Target, an acid phosphatase of HAD superfamily subfamily IIIB from Burkholderiaceae (possibly one domain of it): MKVIFLDIDGVLNSRRTCIAHNGYPHGFTPDQMKMFDHAAIGLVRDVCRGSGAVIVLSSSWRTLHAAEEVAEALDLPVIDRTPSLAGNRGQEIAAWLAEHPSVQVYAIVDDNSDMLESQRAHFVQTSEEEGLSYSDYVAIKRILNGEDAGHSRKALFWEEA

Starting design, a 63-residue minibinder: MERDFDLFLEYFDDALDRGVSPELAAYLFLKQFFDMARTDGFSDAEFRWFFRRFYEKYRRYFR

Predicted complex (target, then binder):
Amino acid sequence: MKVIFLDIDGVLNSRRTCIAHNGYPHGFTPDQMKMFDHAAIGLVRDVCRGSGAVIVLSSSWRTLHAAEEVAEALDLPVIDRTPSLAGNRGQEIAAWLAEHPSVQVYAIVDDNSDMLESQRAHFVQTSEEEGLSYSDYVAIKRILNGEDAGHSRKALFWEEA
Amino acid sequence: MERDFDLFLEYFDDALDRGVSPELAAYLFLKQFFDMARTDGFSDAEFRWFFRRFYEKYRRYFR
């Protein structure tokens, strides 16, 4: 199984889309759906379709929205959410992976550098300014093909718990 | 390259279908197109060729 751990804020929306749409989305009403970066969503959908990867939400949105709701609204293969733990997002991702040993390869897509050092090669850090870019999409594809193509724009990593 | 550009055109169409104005959709599209051009190292001729394809397909929104 191939997995993308996907954030929403700073990935599928951004300061750029906020300026363009005069706001950030916080749900999936028709007016809010306009505020997403649909090119970014499309790039994620394309890489999932081409690689067979599924999505596990690592976003703070996962506390208010079920995986099925997000999957339907964004037309993405969202199957689950990471657990909410005291600690960092990298620890939440690691906890999910520990319960899913069938994962062959994974990528992490997030604008925040709140990850574990062991996750560096898997981490595609987006810019909160721009969201998911084409170069990020290329990196995700390479990671899902087994390459160590991760990159971090802010190098703040935590040790594994 | 040509396949990934065609995906961006599909995303532009999707934005229009959702009621995003052509001007805002174009603003968002151009960022991703420039990122692609930079990442893939477009020649000047390639840049103009792809941009012309965008214009010819969507000119009705910009006249």

The target site includes a helical stretch from Arg16 to His21, the region from Met33 to Asp46, and a loop and helix from Glu130 to Lys141. The binder meets it with its first two helices. All structures and outcomes here are computed, with designs judged by predicted interface scores and not by measured affinities. Each step mutates the template, meaning the best binder so far.

## Step 1: position 11

Threonine in place of Tyr11, in the first helix, is predicted to improve binding. The tyrosine lies against target Ala39, Gly42 and Leu43 and hydrogen-bonds to the Gly42 backbone, whereas threonine touches target His38 and Ala39. A small side chain may let the helix settle more easily on this flat alanine and glycine surface. The variant becomes the template.

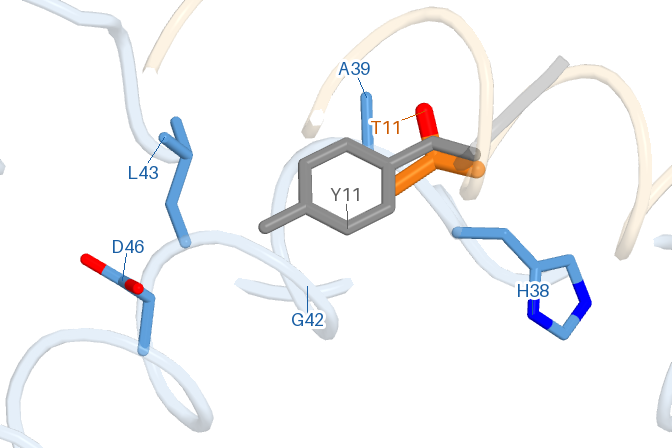
Threonine in place of Tyr11 near target His38, Ala39, Gly42, Leu43 and Asp46, with the old side chain gray, the new one orange and target residues blue. Dashes in these pictures mark polar contacts in a single prediction; the text follows the consensus of the predictions, so the two can differ.

## Step 2: position 39

Valine in place of Thr39, in the second helix, is about equivalent by the score. Both rest on target Tyr134, and valine also reaches Ser135. The two side chains have nearly the same shape, so the hydroxyl appears dispensable. The template keeps threonine.

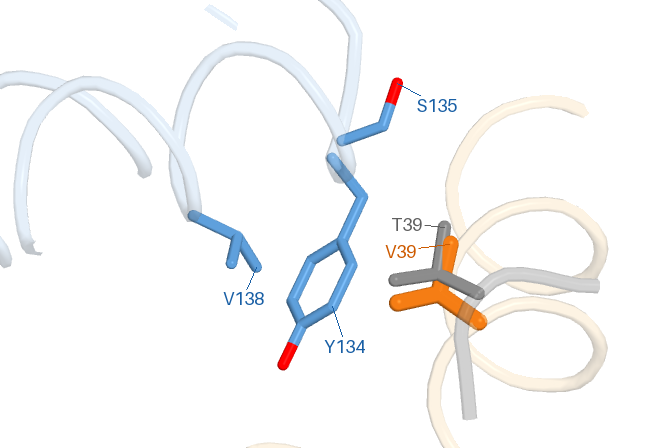
Valine in place of Thr39, with target Tyr134, Ser135 and Val138.

## Step 3: positions 4, 27 and 40

Leucine in place of Asp4, with tryptophan in place of both Tyr27 and Asp40, is computed to be unfavorable. In the first helix, leucine still touches target Tyr134 but gives up the aspartate's hydrogen bonds to Tyr134 and Tyr137. In the second, Trp27 retains contact with target Arg16 and Ala20, and Trp40 with Tyr134. Lost polar contacts or added bulk could be responsible, but the effects cannot be separated. None is kept.

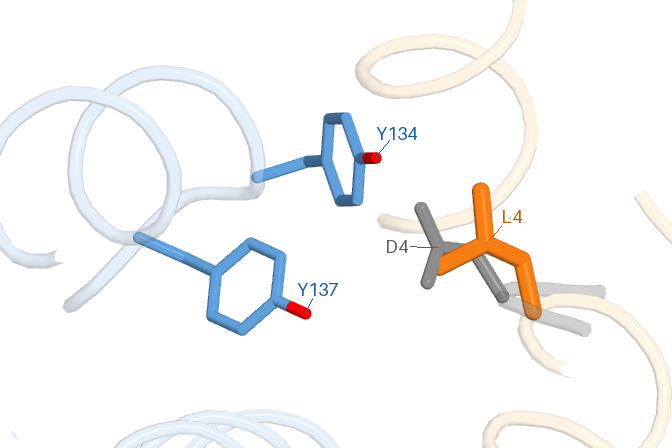
Leucine in place of Asp4, with target Tyr134 and Tyr137.

## Step 4: positions 8, 28 and 40

For tryptophan in place of Phe8, aspartate in place of Leu28 and arginine in place of Asp40, the predicted effect is strongly negative. No reliable complex is obtained. In the template, Phe8 meets target Leu43 and Tyr134, Leu28 grazes target Arg16, Thr17, Ala20 and His21, and Asp40 hydrogen-bonds to target Tyr134. Crowding, a new charge near target Asp37 or the charge reversal at 40 might each contribute. The set is discarded.

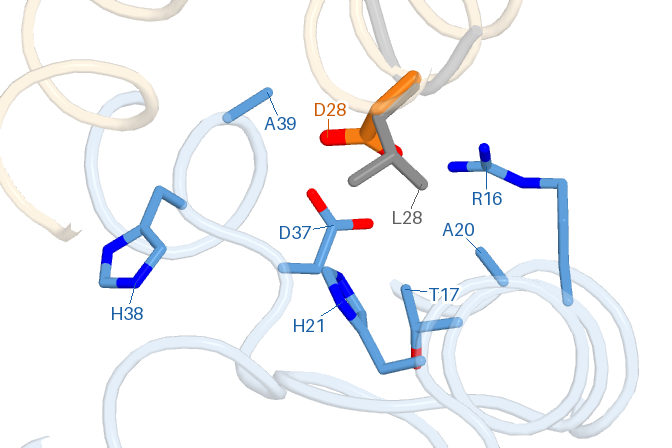
Aspartate in place of Leu28, overlaid on the template's pose near target Arg16, Thr17, His21 and Asp37.

## Step 5: position 7

Aspartate in place of Leu7 is predicted to impair binding severely, and the variant has no dependable placement. This first-helix leucine covers target Gly42, Leu43 and Asp46. Aspartate would remove that nonpolar cover and bring a negative charge next to another, a likely cause of the loss. Leucine stays.

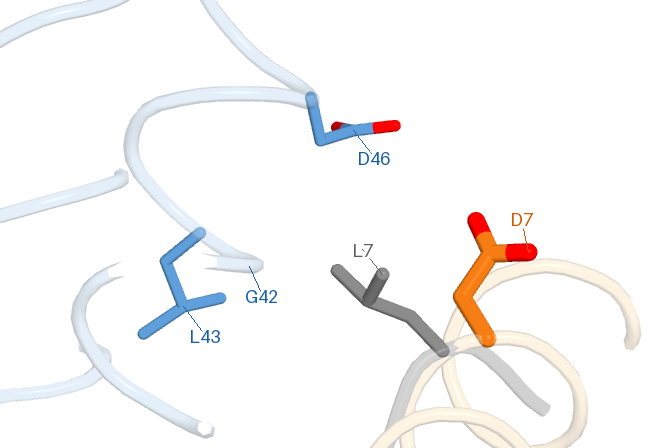
Aspartate in place of Leu7, overlaid on the template's pose beside target Gly42, Leu43 and Asp46.

## Step 6: position 7

With methionine in place of Leu7, the predicted effect is neutral. Methionine covers the same target residues, Gly42, Leu43 and Asp46, suggesting that the position needs nonpolar character more than leucine's exact shape. The template is unchanged.

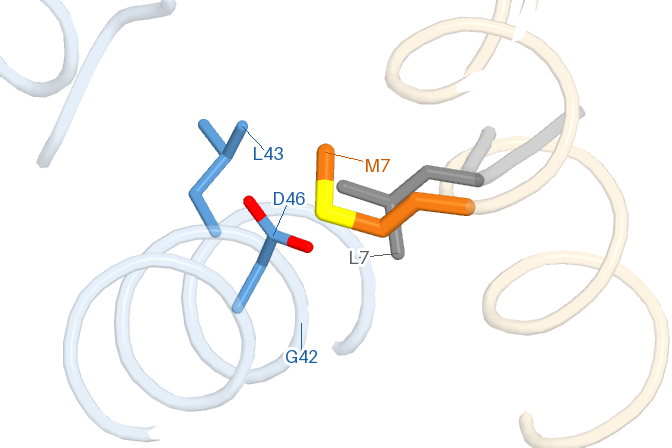
Methionine in place of Leu7, with target Gly42, Leu43 and Asp46.

## Step 7: position 4

Asparagine in place of Asp4 makes little difference to the score. The amide keeps the hydrogen bond to target Tyr134 and loses the one to Tyr137, while removing a negative charge near target Asp46. These effects may offset each other, and Asp4 is retained.

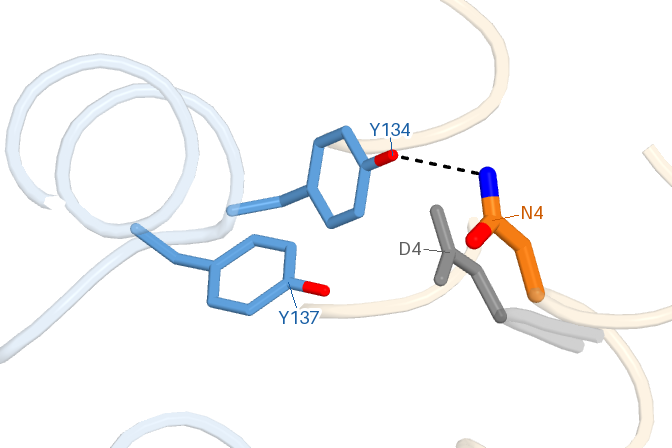
Asparagine in place of Asp4, with target Tyr134 and Tyr137.

## Step 8: positions 18 and 60

Histidine in place of both Arg18 and Arg60 is superior by the score. At the end of the first helix, Arg18 touches target His38, and His18 adds Met33 to that contact. A compact, largely uncharged ring may suit this patch. Position 60, in the third helix, has no persistent target contact in either form, though an indirect contribution cannot be excluded. Both histidines enter the template.

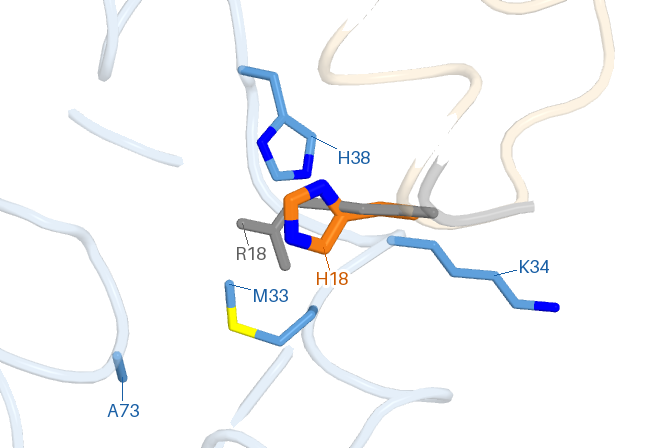
Histidine in place of Arg18, with target Met33, Lys34, His38 and Ala73.

## Step 9: positions 4, 15 and 39

Phenylalanine in place of Asp4, glutamine in place of Ala15 and glutamate in place of Thr39 are together computed to be neutral. Phe4 exchanges hydrogen bonds for packing against target Leu43, Tyr134 and Tyr137. Gln15, also in the first helix, touches target His38 as alanine does, and Glu39 extends to target Val138. Meanwhile, binder Asp14 loses its salt bridge to target Arg45, so gains and losses may cancel. The mutations are not adopted.

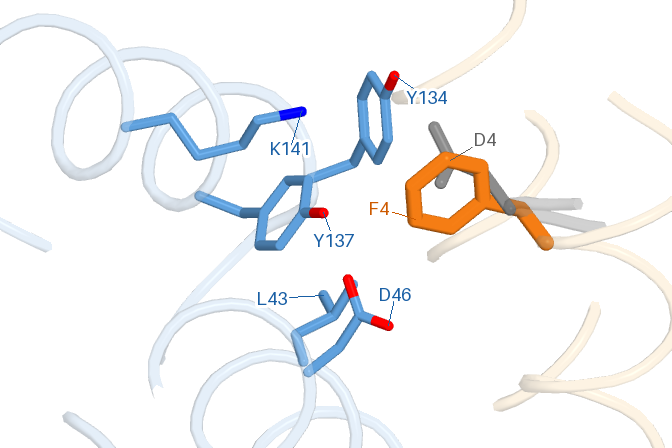
Phenylalanine in place of Asp4, with target Leu43, Asp46, Tyr134, Tyr137 and Lys141.

## Step 10: position 24

Glutamate in place of Leu24, early in the second helix, is computed to be favorable. Leucine leans on target Ala20 and His21, while glutamate forms a salt bridge with target Arg16. Charge pairing seems to serve this edge of the site better than nonpolar contact. Binder Leu28 also comes to rest on target Asp37. Glu24 is carried forward.

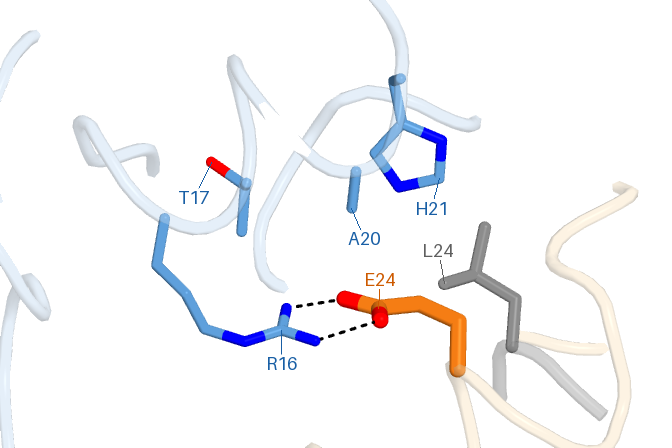
Glutamate in place of Leu24, with target Arg16, Thr17, Ala20 and His21.

## Step 11: position 3

Asparagine in place of Arg3 is far inferior by the score. Arginine, at the start of the first helix, forms a salt bridge with target Asp46, whereas the short, neutral asparagine makes no lasting target contact. Neighboring binder residues gain contacts without making up the loss, which points to the ion pair as an important anchor. Arg3 remains.

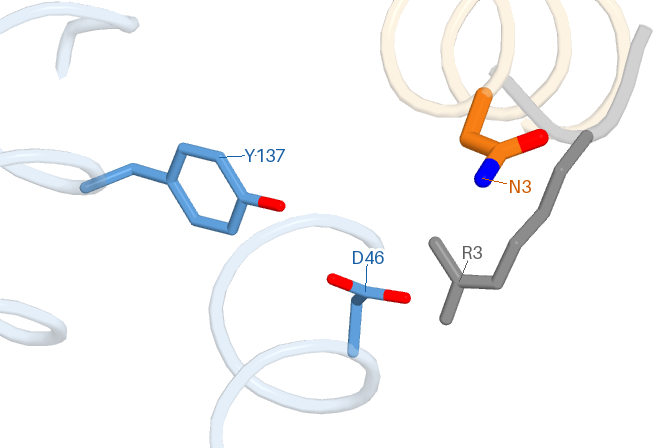
Asparagine in place of Arg3, with target Asp46 and Tyr137.

## Step 12: positions 26, 35 and 51

Glycine in place of Ala26, serine in place of Asp35 and leucine in place of Phe51 are jointly predicted to improve binding. Only position 35, in the second helix, contacts the target steadily. Aspartate there hydrogen-bonds to target Ser133, Ser135 and the backbone of Tyr134 and Ser135, and serine keeps just the Ser135 backbone bond. Binder Asp4 regains a hydrogen bond to target Tyr134. Serine may be cheaper to bury than a carboxylate, or the other mutations may adjust the packing of the second and third helices, but none is tested alone. All three join the template.

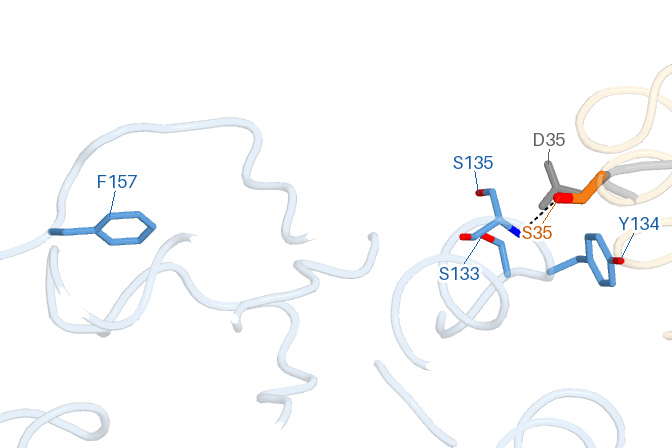
Serine in place of Asp35, with target Ser133, Tyr134, Ser135 and Phe157.

## Step 13: position 27

Tryptophan in place of Tyr27, this time alone, leaves predicted binding about the same. Tyrosine lies against target Arg16 and hydrogen-bonds to Glu130, while tryptophan only brushes Arg16. Those contacts apparently contribute little in this template, which keeps tyrosine.

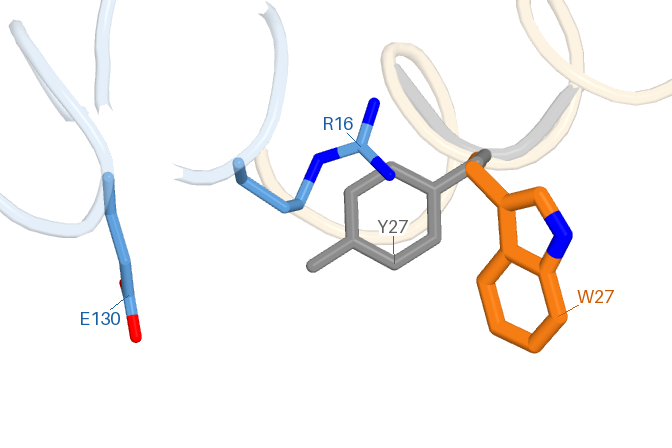
Tryptophan in place of Tyr27, with target Arg16 and Glu130.

## Step 14: position 8

For leucine in place of Phe8, the predicted effect is positive. The first-helix phenylalanine presses on target Leu43 and Tyr134, whereas leucine makes only glancing contact with Leu43. Binder Thr39 gains contact with target Val138, so the smaller side chain may allow the helices to seat better, although the contacts do not establish this. Leu8 is adopted.

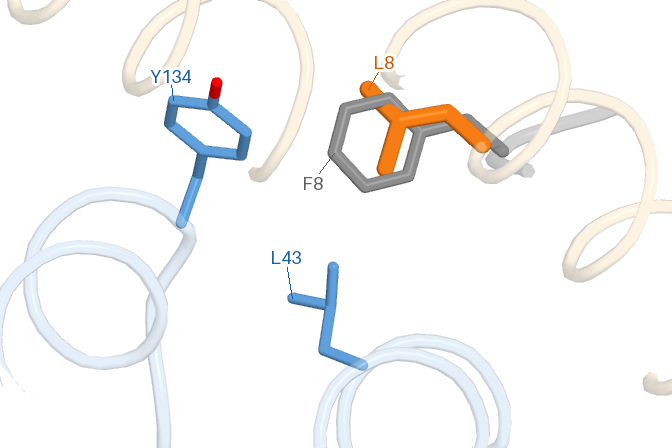
Leucine in place of Phe8, with target Leu43 and Tyr134.

## Step 15: position 13

Glutamate in place of Asp13 is computed to be neutral. Neither residue engages the target steadily from this first-helix position, and the charge is conserved. The template stands.

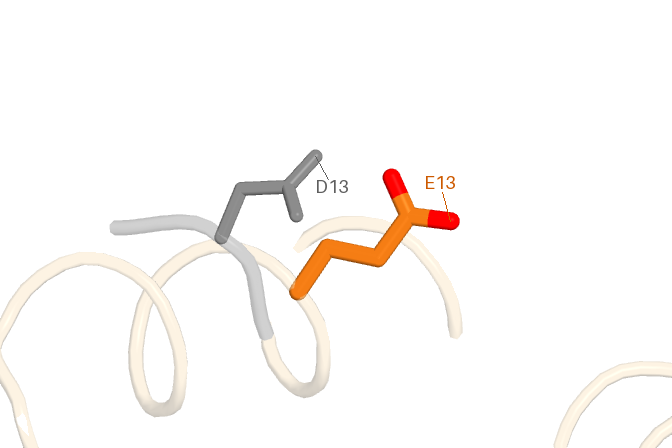
Glutamate in place of Asp13, with no target residue close enough to be drawn.

## Step 16: positions 28 and 43

Glutamine in place of Leu28, with threonine in place of Ser43, roughly matches the template by the score. Glutamine preserves the contact with target Asp37 and adds hydrogen bonds to the backbone of target Phe36 and His38, which may only repay the cost of stripping water from its amide. Binder position 43, in a loop, has no stable contact either way. Neither mutation is kept.

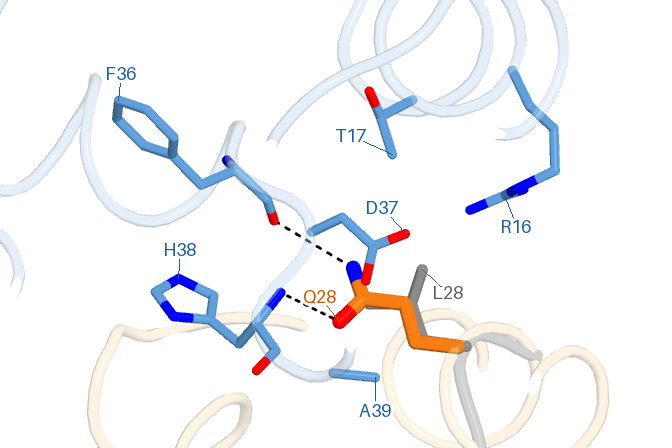
Glutamine in place of Leu28, with target Arg16, Thr17, Phe36, Asp37, His38 and Ala39.

## Step 17: position 28

Arginine in place of Leu28 is computed to be strongly unfavorable, with no convincing bound arrangement. Leucine rests on target Asp37, which might seem to invite a positive partner. However, the long, charged side chain may not fit, or may be repelled by binder Lys31 and target Lys34. Leucine is retained.

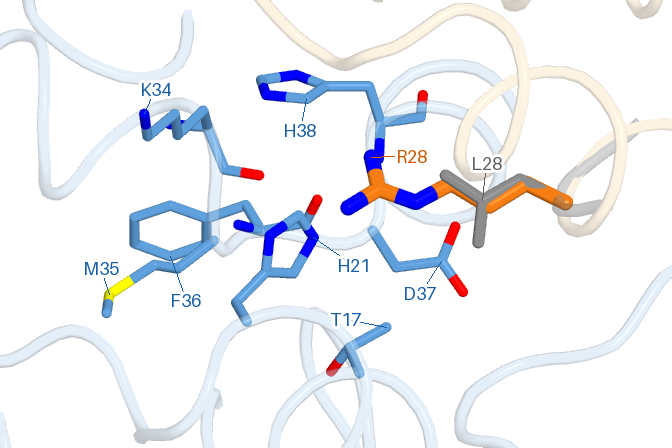
Arginine in place of Leu28, overlaid on the template's pose near target Thr17, His21, Lys34, Asp37 and His38.

## The final design and the site

The best design is the template from step 14. It carries Leu8, Thr11, His18, Glu24, Gly26, Ser35, Leu51 and His60, is far superior to the start by the score, and has a confidently predicted interface.

Final sequence: MERDFDLLLETFDDALDHGVSPEEAGYLFLKQFFSMARTDGFSDAEFRWFLRRFYEKYRHYFR

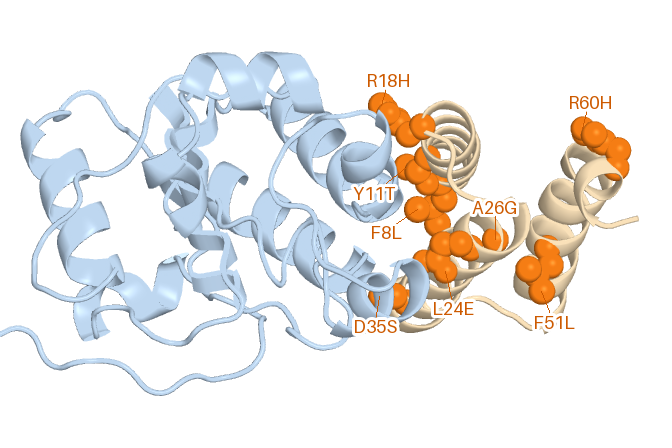
The final complex, with the target pale blue, the binder pale orange and side chains that differ from the start as orange spheres.

The predictions favor a binder that pairs with the charges around this site. Arg3 opposite target Asp46 and Glu24 opposite target Arg16 have direct support from single mutations. The final model also pairs binder Asp14 with target Arg45 and binder Lys31 with target Asp37. Binder Gln32 and Ser35 hydrogen-bond to the target backbone between Leu132 and Ser135, while binder Asp4, Met36, Thr39 and Asp40 surround target Tyr134. Of these contacts, those of Asp14, Lys31, Gln32 and Met36 are untested by mutation.

Along the target helix from Ala39 to Asp46, the predictions favor modest side chains: leucine or methionine at binder position 7, leucine at 8 and threonine at 11, with the last two preferred over the original aromatic rings. Histidine at 18 and serine at 35 also appear suitable, though each arrives with other mutations. Position 28 accommodates the uncharged leucine or glutamine. The clearest things to avoid are losing Arg3, placing an acid at 7 and placing arginine at 28.